Client: The target is an HD domain-containing protein from Candidatus Taylorbacteria. Its site mixes greasy side chains with charged ones, so a binder must cover the former without stranding the latter away from water.

Target sequence: MKTKKNNARGELDPFKVVMMCLTHDIGETRSGDQNWIHRRYVFVDEETISKDQFTDPLRGLRKFVAEFNQRKSPEAVATKDTNALDQLIAQKEYAHAGNREAAIWLEGKRVKIKYKKVAELKTETAKKIGIAIYDRGVSEWWKDIWTSEPRKKPRA

Starting minibinder, 87 residues: GFFGNFNSPRAQAARELIEELMGDDVDDEDVQDLAEFVVEFQGRRRRPTIREIIDTLRRAKRDLRRLFTREQLEEIDELIEALEARL

Backbone model:
């Protein structure tokens, strides 16, 4: 008999994923080309921001931001990896359209680094997707995955 | 799906990762709904207003309710009420 504490059937709690998506964006600007430039010159005190934004009765939301920033739980890792893959896909599309800043973000400026952004991904599944995005572009990386069936395949 | 194009590259990437972490026993429709929610939210370019947060929570409750426990649904209701008090 299954105990349904959080409606999730596996290890990942979808409620925590939703709450981390919601709360980490409230206190932080989403990463983009401008965010990388700003981080060169600006340190962001995310803990103080979280304390200022989530006061009573919203104090309980601070834990979701903290968990996301620690990037240890399956939910935090999943949320971060999907966010990183989303950005990678967007930058690949921009670079394909001729955006030179996106190409620099992807591979570097003076020294080219193959698969530069894959190193920031944590899960093996995200790394494989990231490599495919680099090697095959956004329009083709999914052809072999989206072959004959919409159903997912077990990893094992 | 509820949040957009089922076949978009962003949604497919999120779906594959979320499915890997949730396991094979979860309904394909539920995995897809969560993946589309995550991708839609990650596409924002600015900090959401309190009203936008409330709207997002209402949509999550409506579209993802099968993934949440009764206690989690009640927590969403309490959060919405607290946020509305700040409008």
């Amino acid at each position: 008999m299954k105990t349904k504490k959080n409606n999730a059937r596996g290890e990942l709690d979808p409620f925590k994923v939703v709450m981390m998506c919601l709360t980490h964006d409230i206190g932080e600007t989403r990463s983009g080309d401008q965010n990388w430039i700003h981080r060169r010159y600006v340190f962001v005190d995310e803990e103080t921001i979280s304390k200022d934004q989530f006061t009573d009765p919203l104090r309980g939301l601070r834990k979701f931001v903290a968990e996301f920033n620690q990037r240890k739980s399956p939910e935090a890792v999943a949320t971060k990896d999907t966010n990183a893959l989303d950005q990678l896909i967007a930058q690949k599309e921009y670079a394909h359209a001729g955006n030179r800043e996106a190409a620099i973000w992807l591979e570097g400026k003076r020294v080219k680094i193959k698969y530069k952004k894959v190193a920031e991904l944590k899960t093996e599944t995200a790394k494989k997707i990231g490599i495919a995005i680099y090697d095959r572009g956004v329009s083709e990386w999914w052809k072999d995955i989206w072959t004959s069936e919409p159903r997912k395949k077990p990893r094992a | 799906g509820f949040f957009g194009n089922f076949n978009s590259p962003r949604a497919q990437a999120a779906r594959e990762l979320i499915e890997e972490l949730m396991g094979d026993d979860v309904d394909d429709e539920d995995v897809q709904d969560l993946a589309e929610f995550v991708v839609e939210f990650q596409g924002r370019r600015r900090r959401p207003t309190i009203r936008e947060i409330i709207d997002t929570l209402r949509r999550a409750k409506r579209d993802l309710r099968r993934l949440f426990t009764r206690e989690q649904l009640e927590e969403i209701d309490e959060l919405i009420e607290a946020l509305e008090a700040r409008l």

Consultant: Every structure and binding outcome here is a computed prediction, with no assay behind it. Mutations are always in the binder, and each round is compared with the parent sequence, the best design up to that point.

Client: Judge A14D+E19W. A14 grazes target T82, and E19 rests against target K152. Does predicted binding drop?

Consultant: No, it holds steady, and the parent sequence stays. The binder shifts, and D14 meets target T82 but sits near the like charge of target D86, possibly cancelling any benefit. W19 finds no lasting partner.

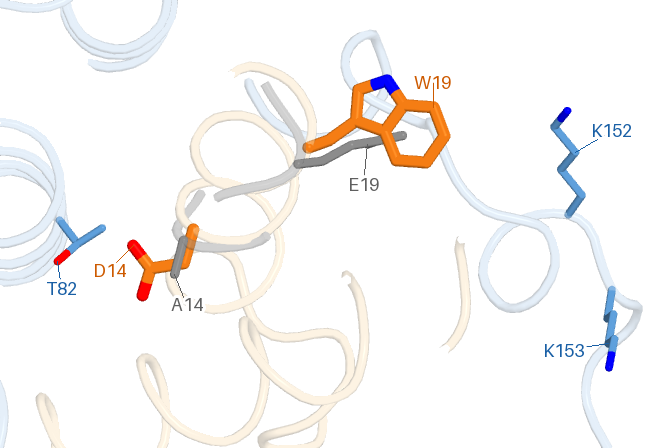
A14D+E19W near target T82, K152 and K153, with old side chains gray, new ones orange and target residues blue. These views use one predicted model apiece and draw its polar contacts as dashes; some don't hold up in repeat predictions, and the text doesn't count them.

Client: I'm considering ordering M22L+F41H. M22 touches target L12 and P14, and F41 touches target C21 and L22. Is predicted binding better or worse?

Consultant: Neither, so both are set aside. Leucine keeps methionine's partners, while H41 only skims target C21 and H24. This suggests the phenylalanine is dispensable.

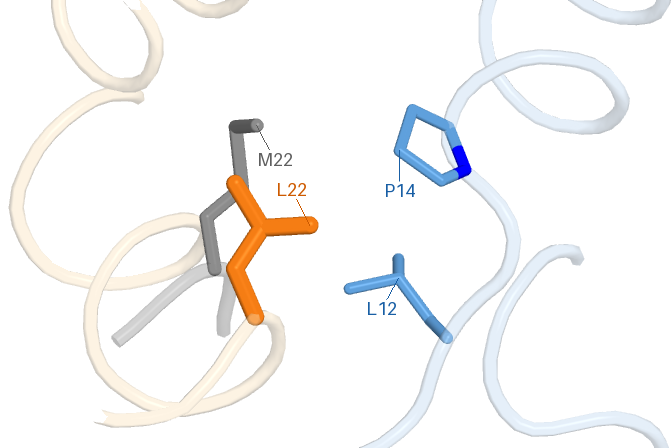
M22L beside target L12 and P14.

Client: With E16K+R47P, would the modelled binder hold on more firmly? E16 brushes target T125, I129 and I145, and loop residue R47 hardly reaches target D25 and I26.

Consultant: Yes, more firmly, and this becomes the parent sequence. The binder repositions, with K16 against target I129 and T147, and P47 against target D25, E28 and T29. Binder E29 gains a salt bridge to target R151. Proline may stiffen the loop, and lysine offers a longer hydrocarbon stem, but their effects can't be separated.

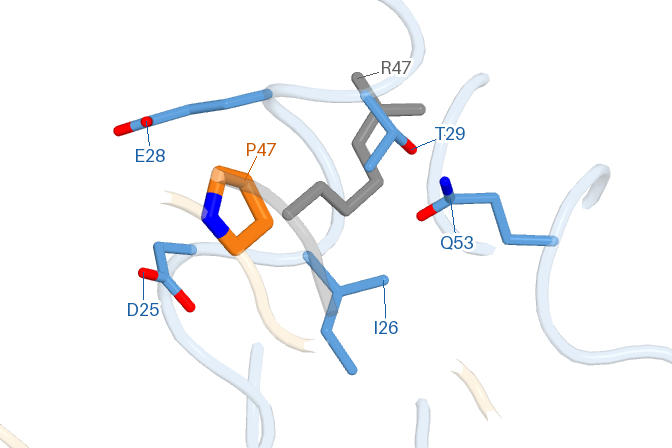
R47P with target D25, I26, E28 and T29.

Client: Assess R66V+L79Y. R66 lies near the like charge of target R155, and L79 contacts target L61. Does computed binding fall?

Consultant: No, it stays level, and neither is kept. V66 has no stable contact, while Y79 spreads across target M19, L58, G60 and L61. The contacts don't explain why this brings no gain.

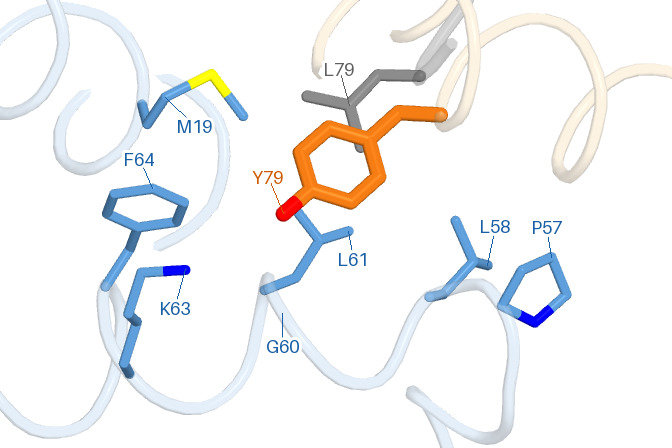
L79Y among target M19, L58, G60 and L61.

Client: Should I expect better or worse binding from M22V+E75V? M22 now leans on target L12, and E75 on target F15.

Consultant: About the same, so the parent sequence stands. Each valine retains the old partner, so a small nonpolar surface seems sufficient at both places.

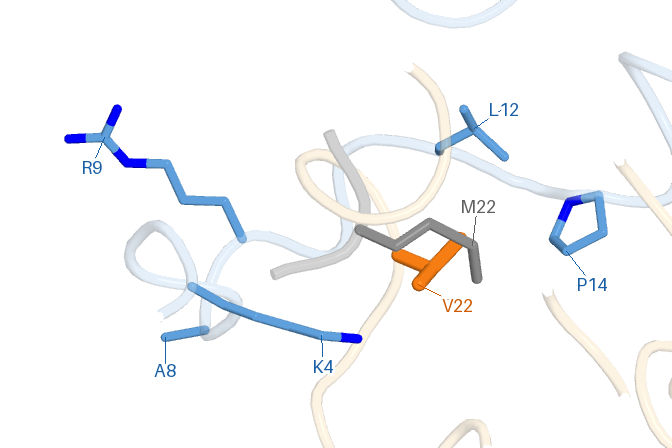
M22V near target R9, L12 and P14.

Client: Would R15K+F41I tighten the predicted grip? R15 hydrogen-bonds to target S148, and F41, in the second helix, sits against target C21 and L22.

Consultant: Yes, it tightens, and both join the parent sequence. K15 has no steady partner and I41 keeps only target C21, while binder E75 gains a salt bridge to target K63. The smaller isoleucine might let the helices settle better, but the local contacts don't explain the gain, and neither mutation is tested alone.

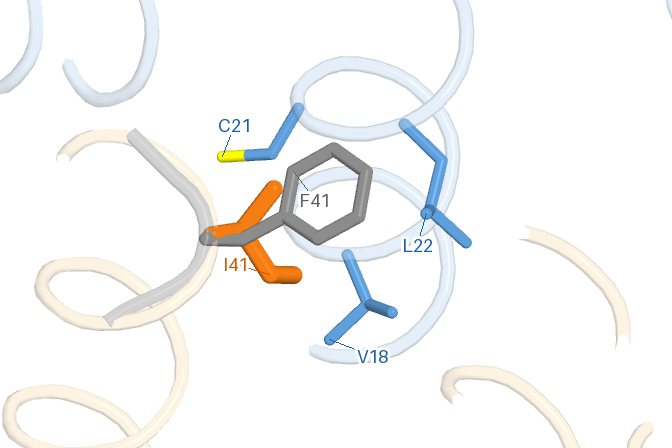
F41I beside target V18, C21 and L22.

Client: Judge Q12R+M22L. Q12 lies against target W146, and M22 against target L12 and P14. Does predicted affinity drop?

Consultant: No, it holds, and neither carries forward. R12 touches target W142 as well as W146, to no evident advantage. Leucine again covers the same nonpolar patch as methionine.

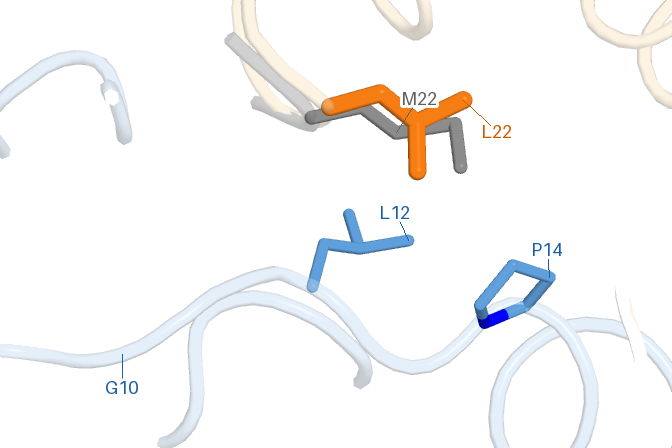
M22L with target G10, L12 and P14.

Client: Is Q42L+A60F predicted to bind better or worse? Q42 hydrogen-bonds to target T82 and the T79 backbone and touches target N83. A60 just reaches target V18.

Consultant: Neither, so the parent sequence remains. L42 nestles against target C21, T82 and N83, and F60 covers target V18, M19 and L22. Added nonpolar contact may offset the lost hydrogen bonds.

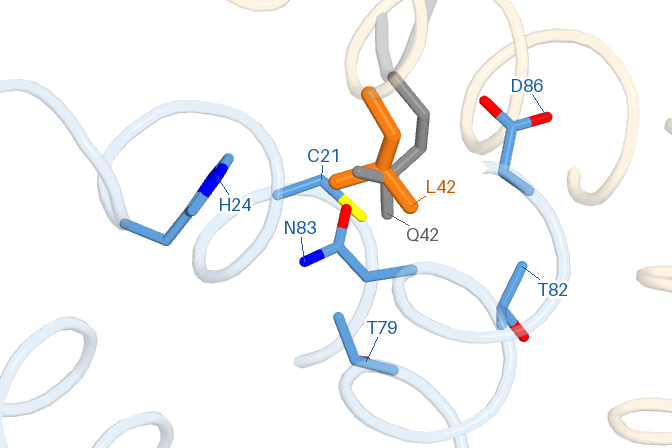
Q42L among target C21, T79, T82 and N83.

Client: Would Q12E+Q72E give a firmer modelled hold? Q12 touches target W146, while Q72 hydrogen-bonds to target D13 and rests on target F15.

Consultant: No, about as firm as before, and neither is adopted. Both aromatic contacts survive, although E72 now faces the like charge of target D13. The lost hydrogen bond seems to matter little.

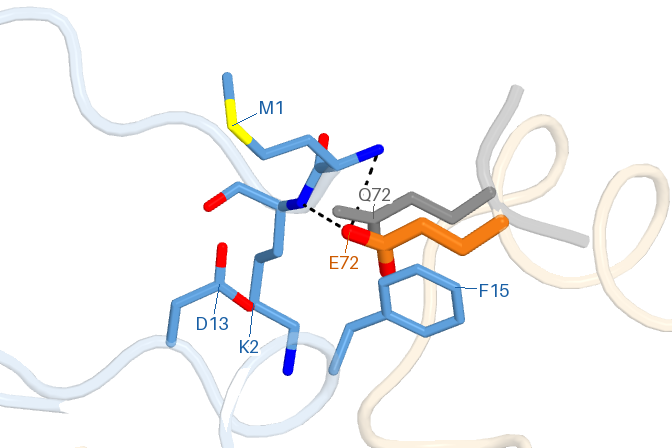
Q72E beside target D13 and F15.

Client: Consider F6Y+E20Q. Loop residue F6 lies along target R151 and K153, and E20 meets target T125. Does computed binding weaken?

Consultant: No, it stays about level, and the parent sequence is unchanged. Y6 hydrogen-bonds to the target backbone at R151, K152 and K153, while Q20 only grazes target T125. Bonds to an exposed loop may simply replace bonds to water.

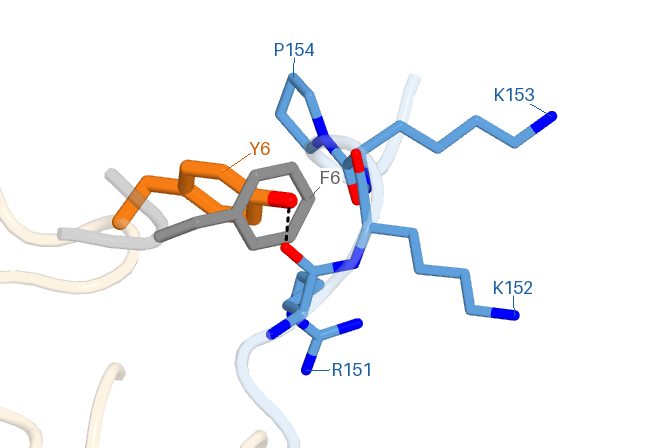
F6Y along target R151, K152, K153 and P154.

Client: If I order E20D+L83F, should I expect better or worse binding? E20 contacts target T125, and L83 contacts target L58.

Consultant: Much the same, so neither is retained. D20 hydrogen-bonds to target T125, and F83 spans target L58 and L61. Losses elsewhere, including binder L57's contact with target M19, may balance these gains.

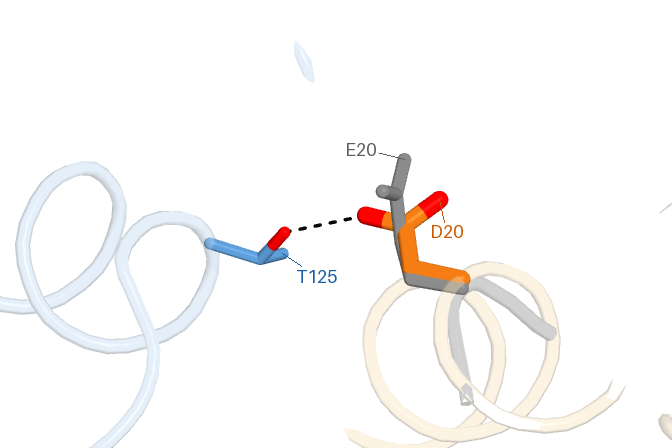
E20D beside target T125.

Client: Would E20Q+Q42L hold more firmly in the prediction? Again, E20 meets target T125, and Q42 engages target T79, T82 and N83.

Consultant: No, about as firmly, and the parent sequence stays. Q20 hydrogen-bonds to target T125, and L42 fits against target C21, T82 and N83. A similarly sized nonpolar residue again seems able to replace glutamine.

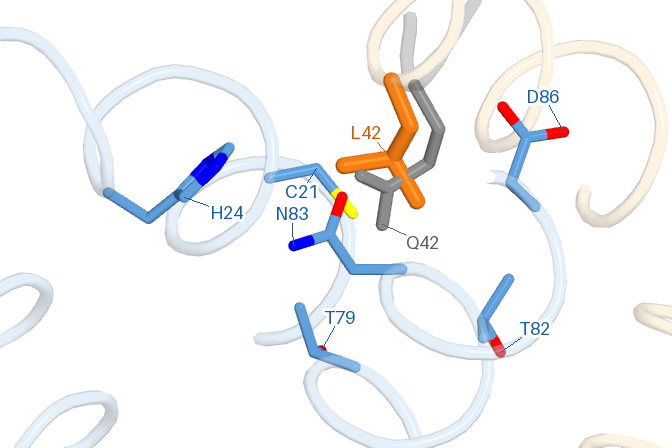
Q42L with target C21, T79, T82 and N83.

Client: Judge Q42A+R86E. Q42 has those same partners. Binder R86, in the fourth helix, hydrogen-bonds to target T55 and the backbone of target Q53 and T55, and touches target L58. Does predicted binding drop?

Consultant: Yes, it drops, and the pair is discarded. A42 touches target D86 and E86 touches target P57, with the hydrogen bonds gone. The binder shifts, and its P9 leaves target W141 and W142. Losing polar anchors probably unseats it, though either mutation could be responsible.

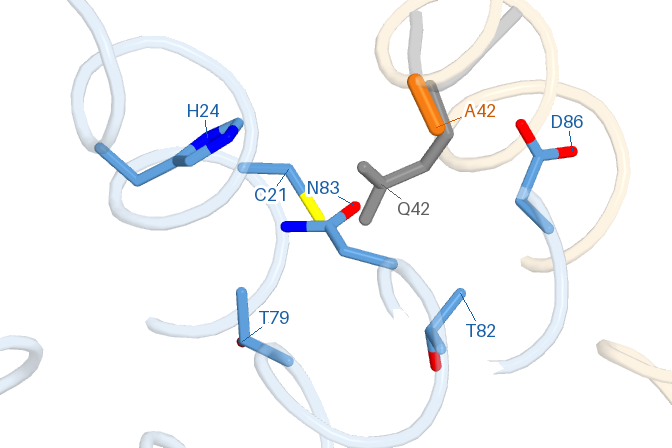
Q42A near target T79, T82, N83 and D86.

Client: Is computed binding better or worse with E75L+L83Y? E75 touches target F15 and forms a salt bridge with target K63, and L83 sits on target L58.

Consultant: Neither, and they aren't kept. L75 retains target F15 without the salt bridge, while Y83 reaches target L58 and L61. Either the bridge contributes little or the ring compensates.

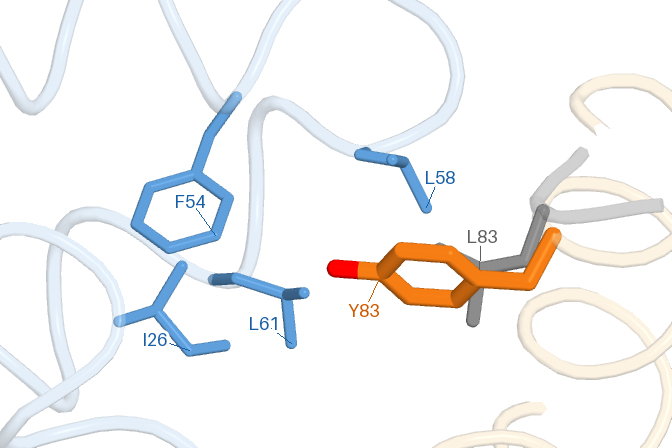
L83Y among target F54, L58 and L61.

Client: Would L21Y+E75P strengthen the modelled grip? L21 contacts target L12 and A78, and E75 still has target F15 and K63.

Consultant: No, it is about as strong, so the parent sequence stands. Y21 adds target P74 and T123, plus a hydrogen bond between its backbone and that of target L12. P75 loses steady contact, so gain and loss may cancel.

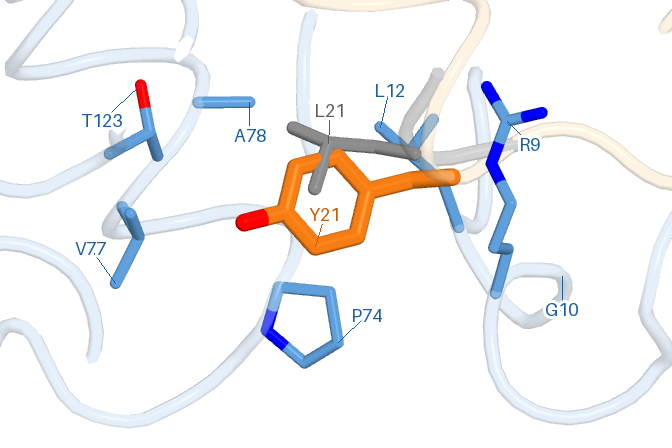
L21Y with target L12, P74, A78 and T123.

Client: Assess A13P+L67I. A13 sits against target I129 and W141, and L67 against target P14. Does expected binding fall?

Consultant: No, it holds steady, and neither is taken up. P13 keeps both partners and adds target L85, and I67 keeps target P14. Proline may be tolerated because it lies early in the first helix.

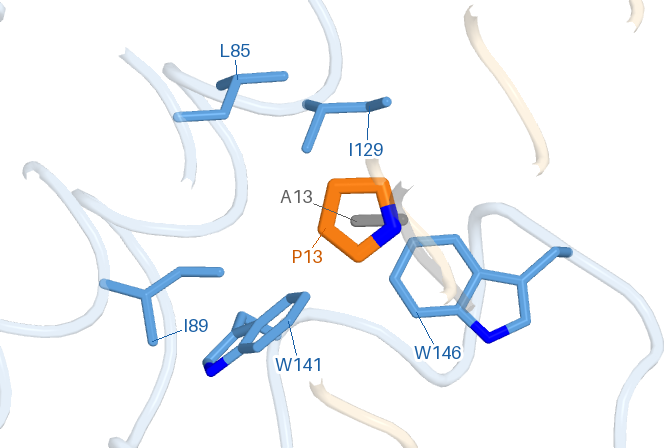
A13P among target L85, I129 and W141.

Client: I'm weighing L21N+M22F. Both old residues touch target L12, with L21 also on target A78 and M22 on target P14. Is predicted binding better or worse?

Consultant: About the same, leaving the parent sequence in place. N21 loses target A78, but its backbone hydrogen-bonds to that of target L12. F22 covers target L12 and P14, perhaps preserving enough nonpolar contact.

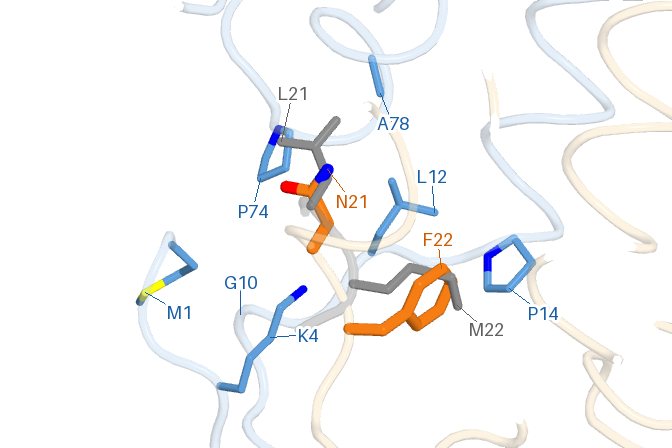
L21N+M22F near target L12, P14 and A78.

Client: With F3V+R10K, would the computed hold be firmer? F3 skims target R151. R10 forms salt bridges with target D86 and E93 and touches target I89.

Consultant: No, about as firm, and neither is kept. V3 has no lasting contact. K10 retains target I89 and the bridge to target D86, suggesting that the bridge to target E93 is expendable.

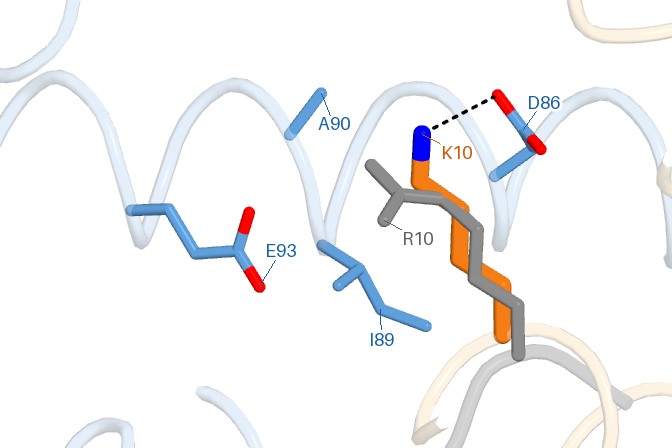
R10K beside target D86, I89 and E93.

Client: Which design comes out best overall?

Consultant: The one carrying R15K+E16K+F41I+R47P. It is predicted to bind far better than the start, and its interface is modelled with confidence.

Its sequence: GFFGNFNSPRAQAAKKLIEELMGDDVDDEDVQDLAEFVVEIQGRRRPPTIREIIDTLRRAKRDLRRLFTREQLEEIDELIEALEARL

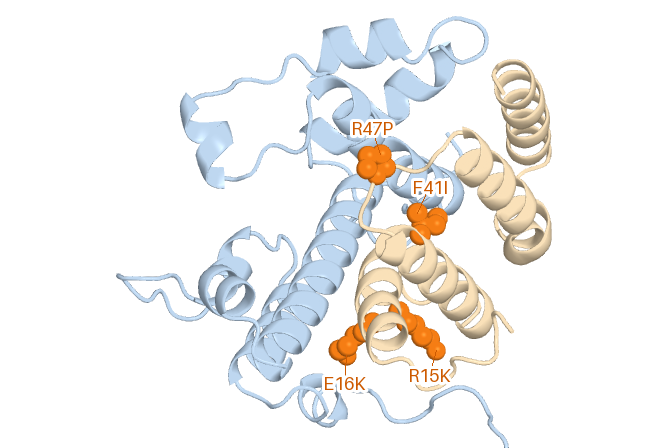
The whole final complex, with the target pale blue, the binder pale orange and side chains that differ from the start as orange spheres.

Client: What does this target want from a binder?

Consultant: The predictions favor broad nonpolar coverage. Binder P9 and A13 meet target W141, and binder L21 and M22 cover target L12. Binder F68 and I76 meet target F15, while binder L79 and L83 cover target L61 and L58. Binder position 22 accepts several hydrophobic shapes, and larger rings at 60, 79 or 83 bring no clear gain in the pairs tried.

Around that surface, the modelled interface uses complementary polar groups: positive binder residues at 10 and 45 facing target D86, and acidic ones at 33 and 36 facing target R151. The favored mutations come as pairs, lysine at 16 with a loop proline at 47, and lysine at 15 with isoleucine at 41.

The predictions also favor glutamine or leucine at binder position 42, and keeping arginine at 86 to donate hydrogen bonds around target T55. Avoid shrinking the former to alanine while reversing the latter's charge.